The binder covers a mostly helical surface on a Staphylococcus protein containing a ribosomal protein eL8/eL30/eS12/Gadd45 domain. The surface has a hydrophobic middle and a rim of polar and charged side chains.

Target sequence: MNQQQILNFLGLAMRAGKVKTGESVILAELKKHRLKLVLIASDASDNTKNNLINKCHSYQTPYRIISHRDDLGDALGKSARVNIGITDQGFAKKLMSMIDE

Starting binder, a helical minibinder of 81 residues: MMSRRELREKERRFREIFAEARELFEQQGSLEDFRWLIEKLKSTTLEEMREGGESPEDIRSMRRVFEEALREAERLLRRRR

In silico complex, binder last:
């Protein structure tokens, strides 16, 4: 699946209410096991990526590194985003299958 | 519990989501994914409405939105075959 198709589906997930963003929100939802997938911008700093990856490991939550912060933000109709949380297992599985293809 | 207006707004939002999803998945040649999206949103939305104490009438009204979209998806899948 090409990256624009993945971003378009992410936009649908956002409008369907299946997406969270914002560092404090993502950490809180992660600790509560409410996130089924975390997307991390490929252009995030190494420190930011490693911190998010470690948190995802700690809470047994899958993650994927994709795209760039501006493209992720645009897909959500928002400013640049470094991390994005998916709250629904079906949407998370679909996104992972699209990314991993 | 949603007001009647809030219910109509939510129904409108789903119809808009389905129109955009149809275009997306049709362009990708994956109308099975369009059907999957509708089924997924149907199950989660109706469950949320039941847990939220919405009336059976309002739940039936929302279900009709999803069933209409599923009929369209199945029509499109048959035409492509």
């Amino acid at each position: 699946m090409n990256q624009q198709q993945i971003l378009n589906f992410l936009g649908l997930a956002m409008r369907a209410g299946k997406v969270k963003t914002g560092e404090s929100v993502i950490l809180a939802e992660l600790k509560k096991h409410r996130l089924k997938l975390v997307l991390i911008a490929s252009d995030a700093s190494d420190n930011t990526k490693n911190n998010l990856i470690n948190k995802c490991h700690s809470y047994q939550t899958p993650y994927r590194i994709i795209s760039h912060r501006d493209d992720l933000g645009d897909a959500l109709g928002k400013s640049a985003r470094v991390n994005i949380g998916i709250t629904d297992q079906g949407f998370a599985k679909k996104l992972m299958s699209m990314i991993d293809e | 519990m949603m007001s009647r207006r809030e219910l109509r707004e939510k129904e409108r939002r789903f119809r808009e989501i389905f129109a955009e999803a149809r275009e997306l998945f049709e362009q990708q040649g994956s109308l099975e994914d369009f059907r999957w999206l509708i089924e997924k949103l149907k199950s989660t939305t109706l469950e949320e409405m039941r847990e939220g104490g919405e009336s059976p009438e309002d739940i039936r009204s929302m279900r009709r939105v999803f069933e209409e979209a599923l009929r369209e998806a199945e029509r499109l899948l048959r035409r492509r075959r």

On the target, Phe9, Leu12, Ala16 and Phe91 form that middle, with Arg15, Asp88 and Lys94 around it. The binder faces them with its first two helices. Every structure and binding outcome here comes from prediction, and none from measurement. Each candidate is built from, and compared with, the best design so far, called the working design.

What happens when R13H, E20L, L24K and L41I are made together?

Result: Predicted affinity falls sharply, and the model cannot place the binder with confidence. In the starting design, the binder's Glu20 forms a salt bridge with the target's Arg15, and its Leu24 rests on the target's Asn8 and Phe9. Removing that acid and putting a charge beside an aromatic ring could both be costly, but no substitution can be singled out.

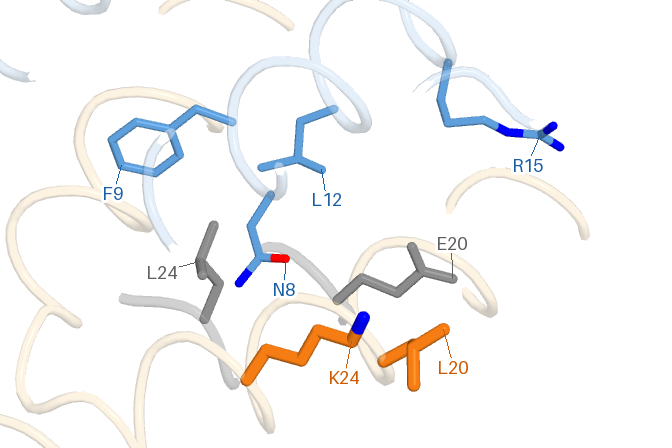
L24K and E20L near the target's Asn8, Phe9, Leu12 and Arg15, with old side chains gray, new ones orange and target residues blue. Only one of the repeated predictions is pictured each time, with dashes for its possible hydrogen bonds; the text goes by what most predictions agree on, which may be fewer bonds.

How does Q28W, in the first helix, fare?

Result: This candidate is expected to be a much stronger binder and becomes the working design. Gln28 lies against the target's Met1 and Gln5, whereas Trp28 covers Gln5 and Asn8. Elsewhere, the binder's Ala21 meets the target's Leu12, and its Thr44 hydrogen-bonds to the target's Lys18. The broad indole ring probably buries more surface and helps seat the whole helix.

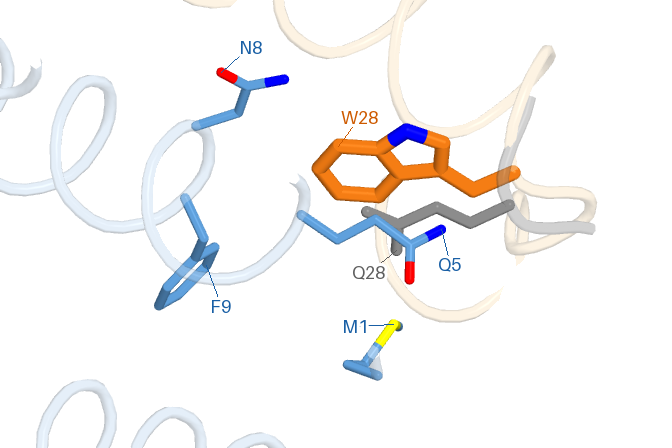
Q28W beside the target's Met1, Gln5, Asn8 and Phe9.

What about I17T, earlier in the same helix?

Result: It underperforms badly in silico, with no reliable binding pose. Ile17 sits against the target's Arg15 and Ala16. Threonine is smaller and more polar, so it likely covers this spot less well.

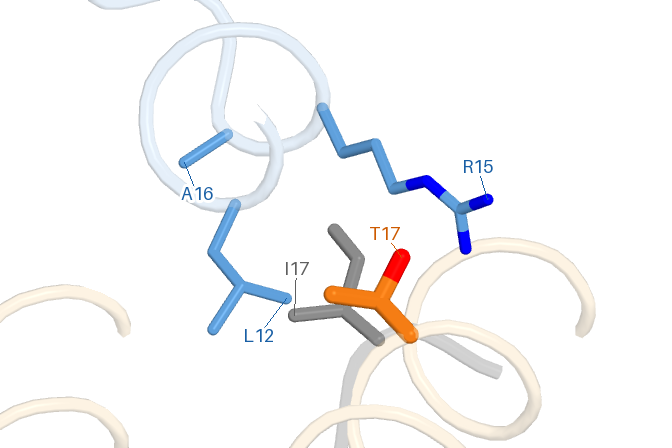
I17T near the target's Leu12, Arg15 and Ala16.

How does the design respond to L24T?

Result: Predicted affinity falls. In the working design Leu24 touches the target's Leu12, while Thr24 makes no lasting contact. The binder's Phe25 picks up Leu12, but this apparently does not make up for the shorter side chain.

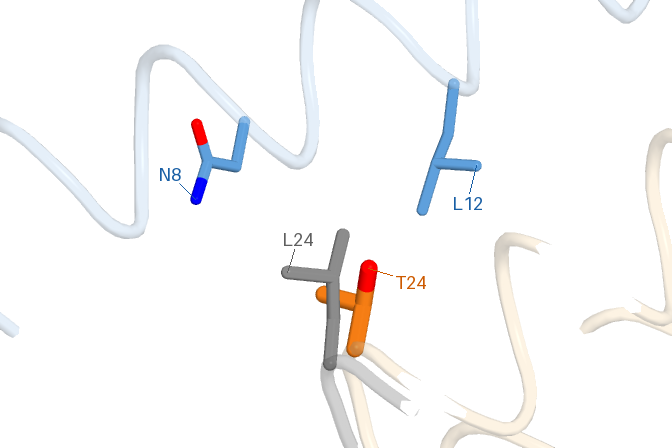
L24T with the target's Asn8 and Leu12.

And L24H, at the same position?

Result: The candidate is expected to be a far weaker binder, and its placement becomes uncertain. Histidine has more bulk than threonine but is also polar. Together, the two suggest that the site beside the target's Leu12 prefers a nonpolar partner.

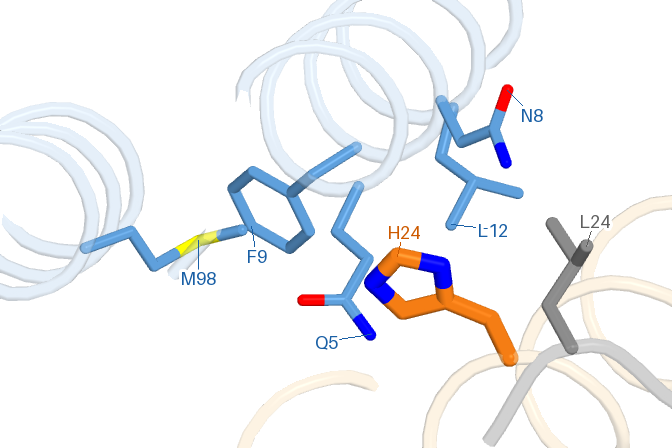
L24H among the target's Gln5, Asn8, Phe9, Leu12 and Met98.

What does K40Y do in the second helix?

Result: Predicted affinity rises sharply, and Tyr40 joins the working design. Lys40 forms a salt bridge with the target's Asp88 and leans on Phe91. Tyr40 instead hydrogen-bonds to Asp88 and the backbone of Gly90, while lying against both residues and Phe91. A ring with a polar tip seems to suit this mixed surface, enough to outweigh the lost salt bridge and the lapsed contacts of the binder's Leu41 with Ala16 and Thr44 with Lys18.

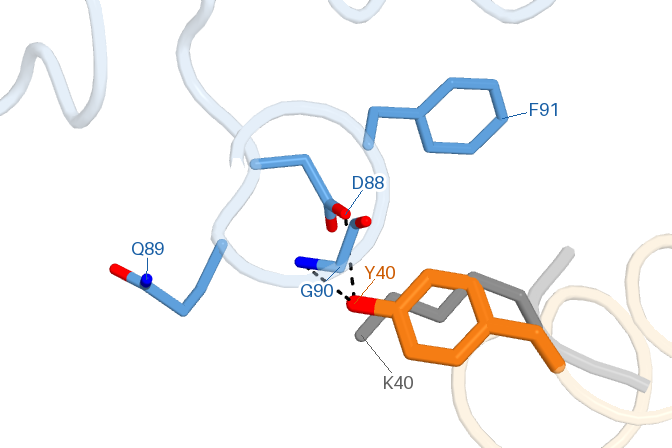
K40Y beside the target's Asp88, Gln89, Gly90 and Phe91.

What comes of E9A, near the start of the first helix?

Result: Predicted affinity is essentially unchanged, and the working design keeps Glu9. Neither side chain holds a contact with the target, which fits the lack of effect.

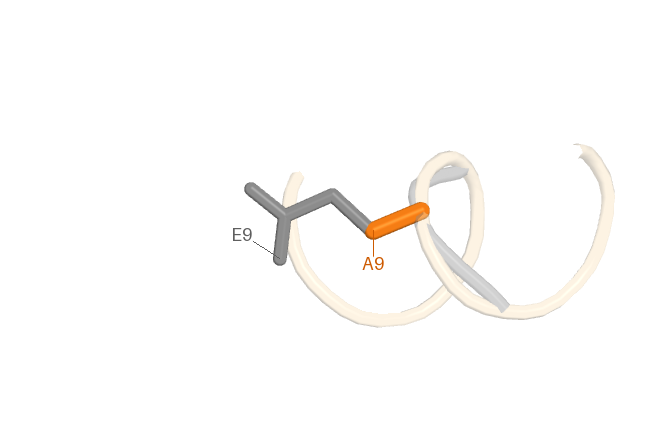
E9A, with no target residue close enough to draw.

How do I17T, Q27S, L31P and R79A fare as a set?

Result: The set underperforms in silico. This time Thr17 has a modelled position, touching the target's Leu12 and hydrogen-bonding to the backbone of Arg15, but it lacks isoleucine's contact with Ala16. The binder's Leu24 also lets go of Leu12 as neighboring contacts shift. The other substituted positions stay clear of the target. I17T is a plausible cause given its earlier showing, though a proline at 31 could also disturb the second helix.

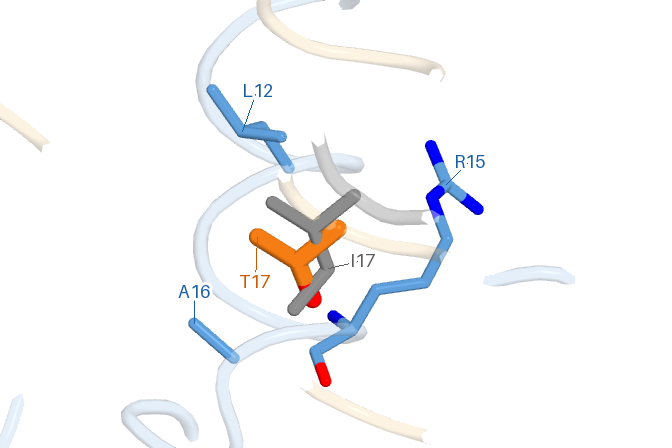
I17T with the target's Leu12, Arg15 and Ala16.

What is the effect of R13Q in the first helix?

Result: The candidate performs about the same in silico and is not carried forward. The binder's Arg13 only grazes the target's Arg15, and Gln13 has no persistent contact, so little seems to be at stake.

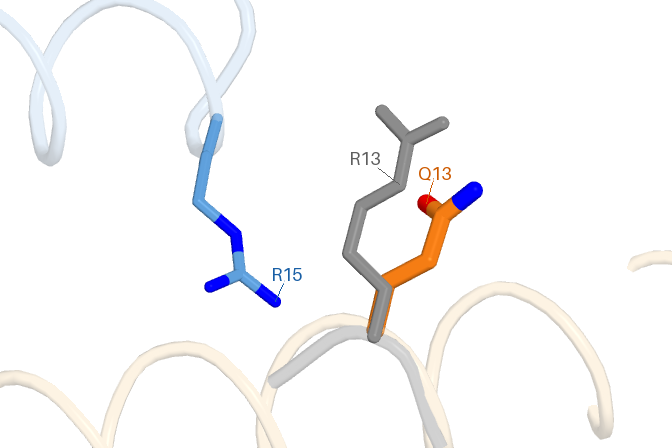
R13Q near the target's Arg15.

Where do R13Y, L24A, D33E and L37W lead together?

Result: Predicted affinity falls steeply. Tyr13 hydrogen-bonds to the backbone of the target's Arg15, Trp37 reaches Phe9 and Leu12 as well as Phe91, and Glu33 preserves the salt bridge to Lys94. Ala24, however, gives up leucine's hold on Asn8 and Leu12, and the binder's Trp28 loses the target's Met1. The gap at 24 or crowding by Trp37 may be responsible. New contacts alone do not guarantee a better design.

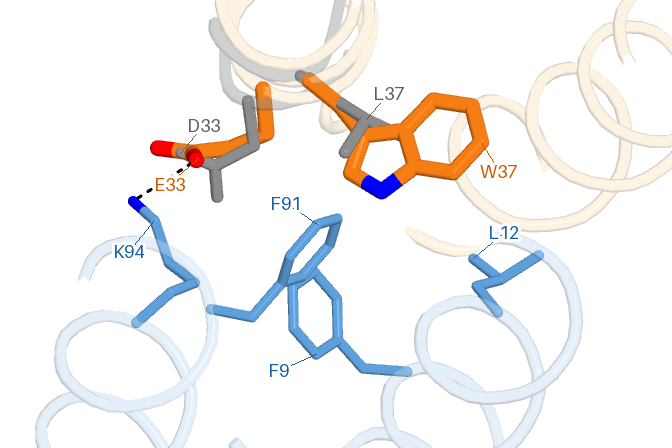
L37W and D33E with the target's Phe9, Leu12, Phe91 and Lys94.

And the combination of I17L, L24M, E48R and E74R?

Result: It outperforms the working design in silico, and all four substitutions are kept. Leu17 adds the target's Leu12 to isoleucine's contacts with Arg15 and Ala16. Met24 adds Phe9 to Asn8 and Leu12, and the binder's Trp28 now reaches the target's Met98. Arg48 brings a like charge near the target's Lys18, hardly an obvious benefit, while Arg74 in the third helix makes no steady contact. Fuller hydrophobic packing is a reasonable explanation, though no substitution is isolated.

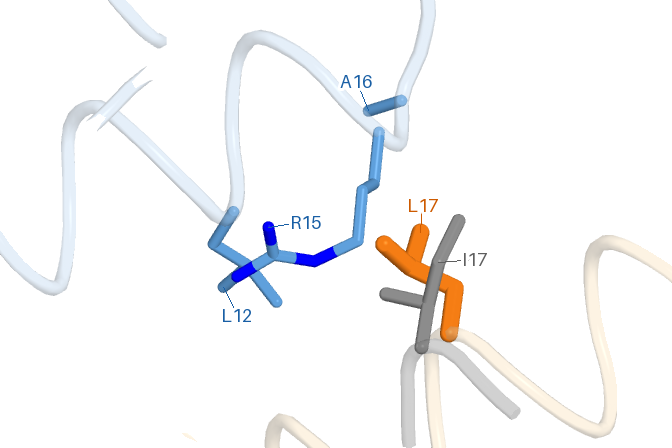
I17L against the target's Leu12, Arg15 and Ala16.

How does W28T compare?

Result: This is expected to be a much weaker binder. Trp28 spans the target's Met1, Gln5 and Met98, while Thr28 reaches only Gln5. As with glutamine, a smaller polar side chain appears unable to match the ring's coverage.

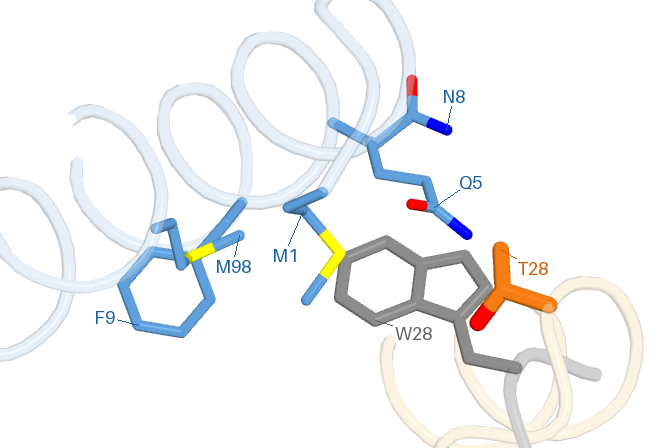
W28T near the target's Met1, Gln5, Asn8, Phe9 and Met98.

What follows from W36F, in the second helix?

Result: Predicted affinity falls a long way. Trp36 lies over the target's Gly90 and Lys94, but Phe36 holds neither, and the binder's Met24 loses the target's Phe9. Glycine leaves the backbone exposed, and it probably takes tryptophan's larger ring to reach it.

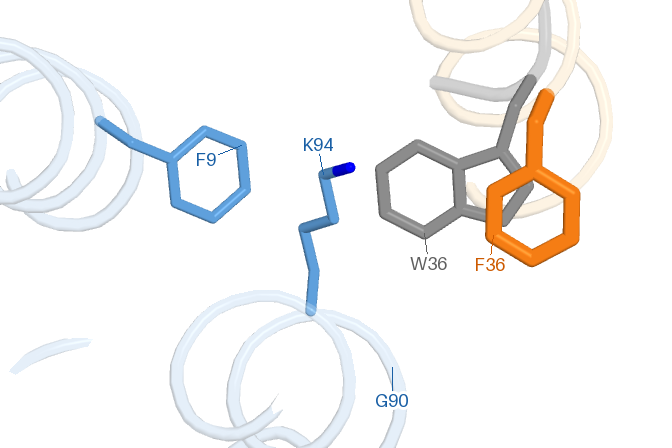
W36F with the target's Phe9, Gly90 and Lys94.

What if A21L, F25M, L37E and L41Q come together?

Result: The candidate greatly underperforms in silico, and no dependable pose emerges. In the working design, Ala21 meets the target's Leu12, Phe25 meets Phe9, and Leu37 and Leu41 meet Phe91. Polar groups beside Phe91 are a likely liability, although extra bulk at 21 or the missing ring at 25 may also matter.

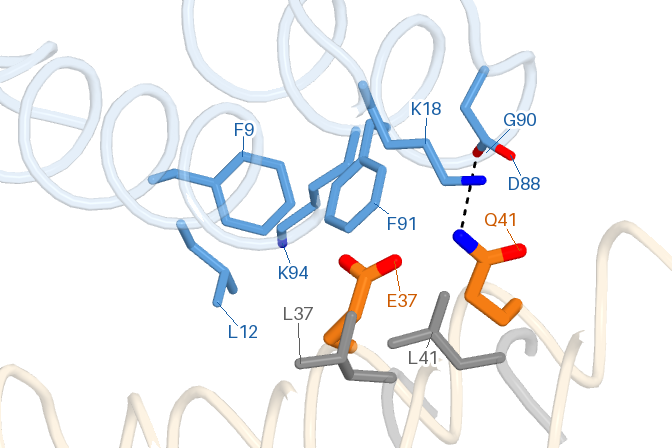
L37E and L41Q near the target's Phe9, Leu12, Asp88, Gly90, Phe91 and Lys94.

How does E9A behave in the present working design?

Result: Once again predicted affinity holds level, and Glu9 stays. The position still makes no steady contact with either side chain.

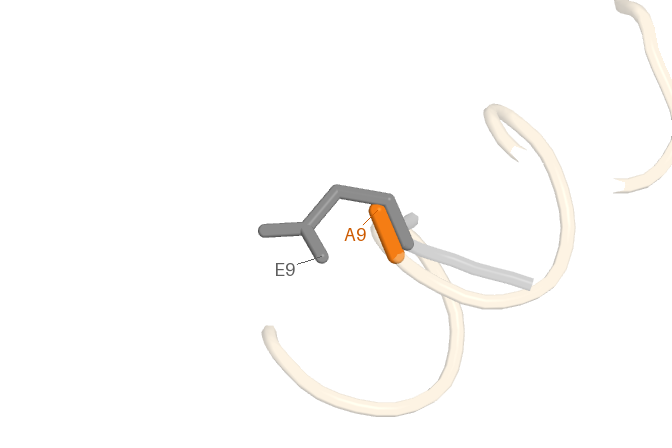
E9A, too far from the target for any of its residues to be drawn.

What do E20I, A21V, W28L and Y40K do jointly?

Result: A far weaker binder is expected, with no trustworthy placement. The set removes Glu20's salt bridge to the target's Arg15, enlarges the residue facing Leu12, and takes away the rings at 28 and 40. Both rings helped when introduced singly, so their removal probably contributes.

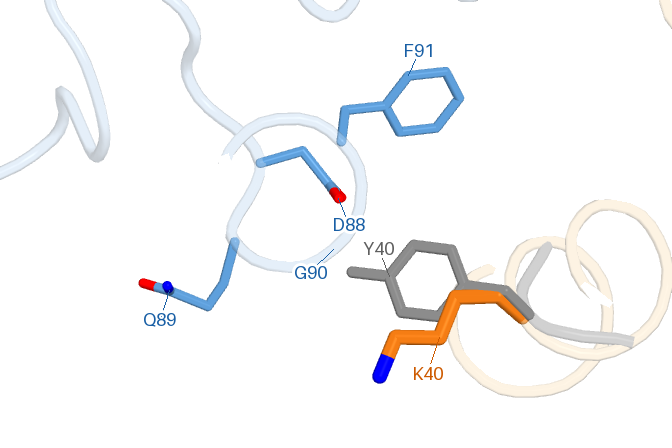
Y40K, with the candidate laid onto the earlier design's pose, beside the target's Asp88, Gln89, Gly90 and Phe91.

How does L17W fare?

Result: Predicted affinity falls, so Leu17 stays. Trp17 keeps the target's Leu12, Arg15 and Ala16, adds Phe91 and hydrogen-bonds to the backbone of Leu12. Yet other binder residues lose target partners: Met24 loses Phe9, Trp36 loses Gly90, and Trp28 trades Met1 for Phe9. The large ring may push the rest of the interface out of position.

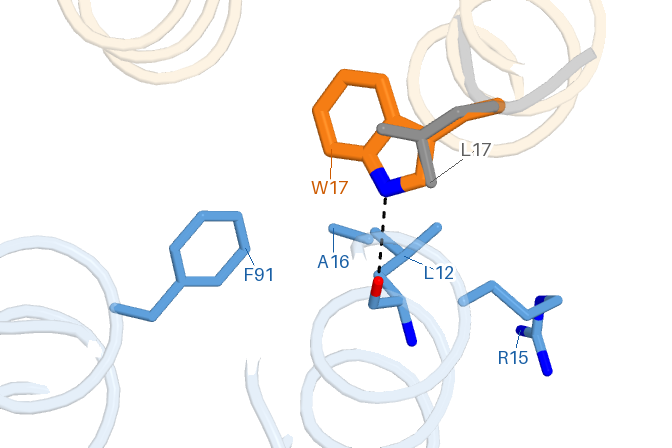
L17W against the target's Leu12, Arg15, Ala16 and Phe91.

The best design overall carries I17L, L24M, Q28W, K40Y, E48R and E74R. It is expected to be a much stronger binder than the starting design, and its interface is modelled with confidence.

Final sequence: MMSRRELREKERRFRELFAEAREMFEQWGSLEDFRWLIEYLKSTTLERMREGGESPEDIRSMRRVFEEALREARRLLRRRR

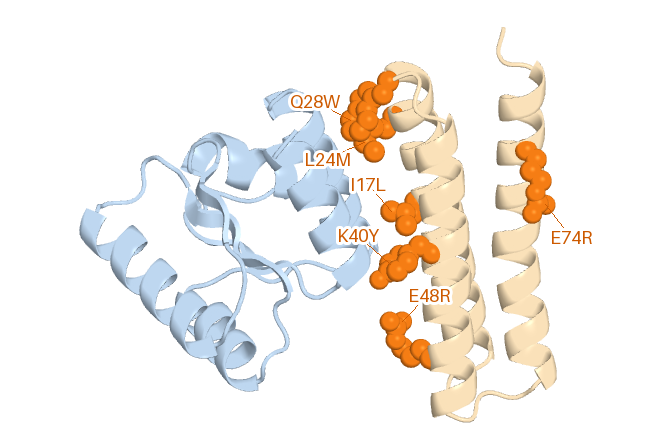
The final complex, with the target pale blue, the binder pale orange and side chains that differ from the start as orange spheres.

Against this target, the predictions favor large aromatic side chains around the edge of the site: Trp28 over the target's Met1, Gln5 and Met98, Trp36 over Gly90 and Lys94, and Tyr40 hydrogen-bonding to Asp88 and Gly90. Toward the middle, they favor medium nonpolar residues at binder positions 17 and 24, here leucine and methionine, against the target's Leu12 and its neighbors.

The binder's Ala21, Phe25, Leu37 and Leu41 complete the hydrophobic face, and its Glu20 and Asp33 pair with the target's Arg15 and Lys94, though none of these is tested alone. Binder positions 9 and 13 tolerate the single substitutions tried. The predictions argue against polar residues at 17 or 24, a side chain as large as tryptophan at 17, and smaller replacements for the tryptophans at 28 and 36.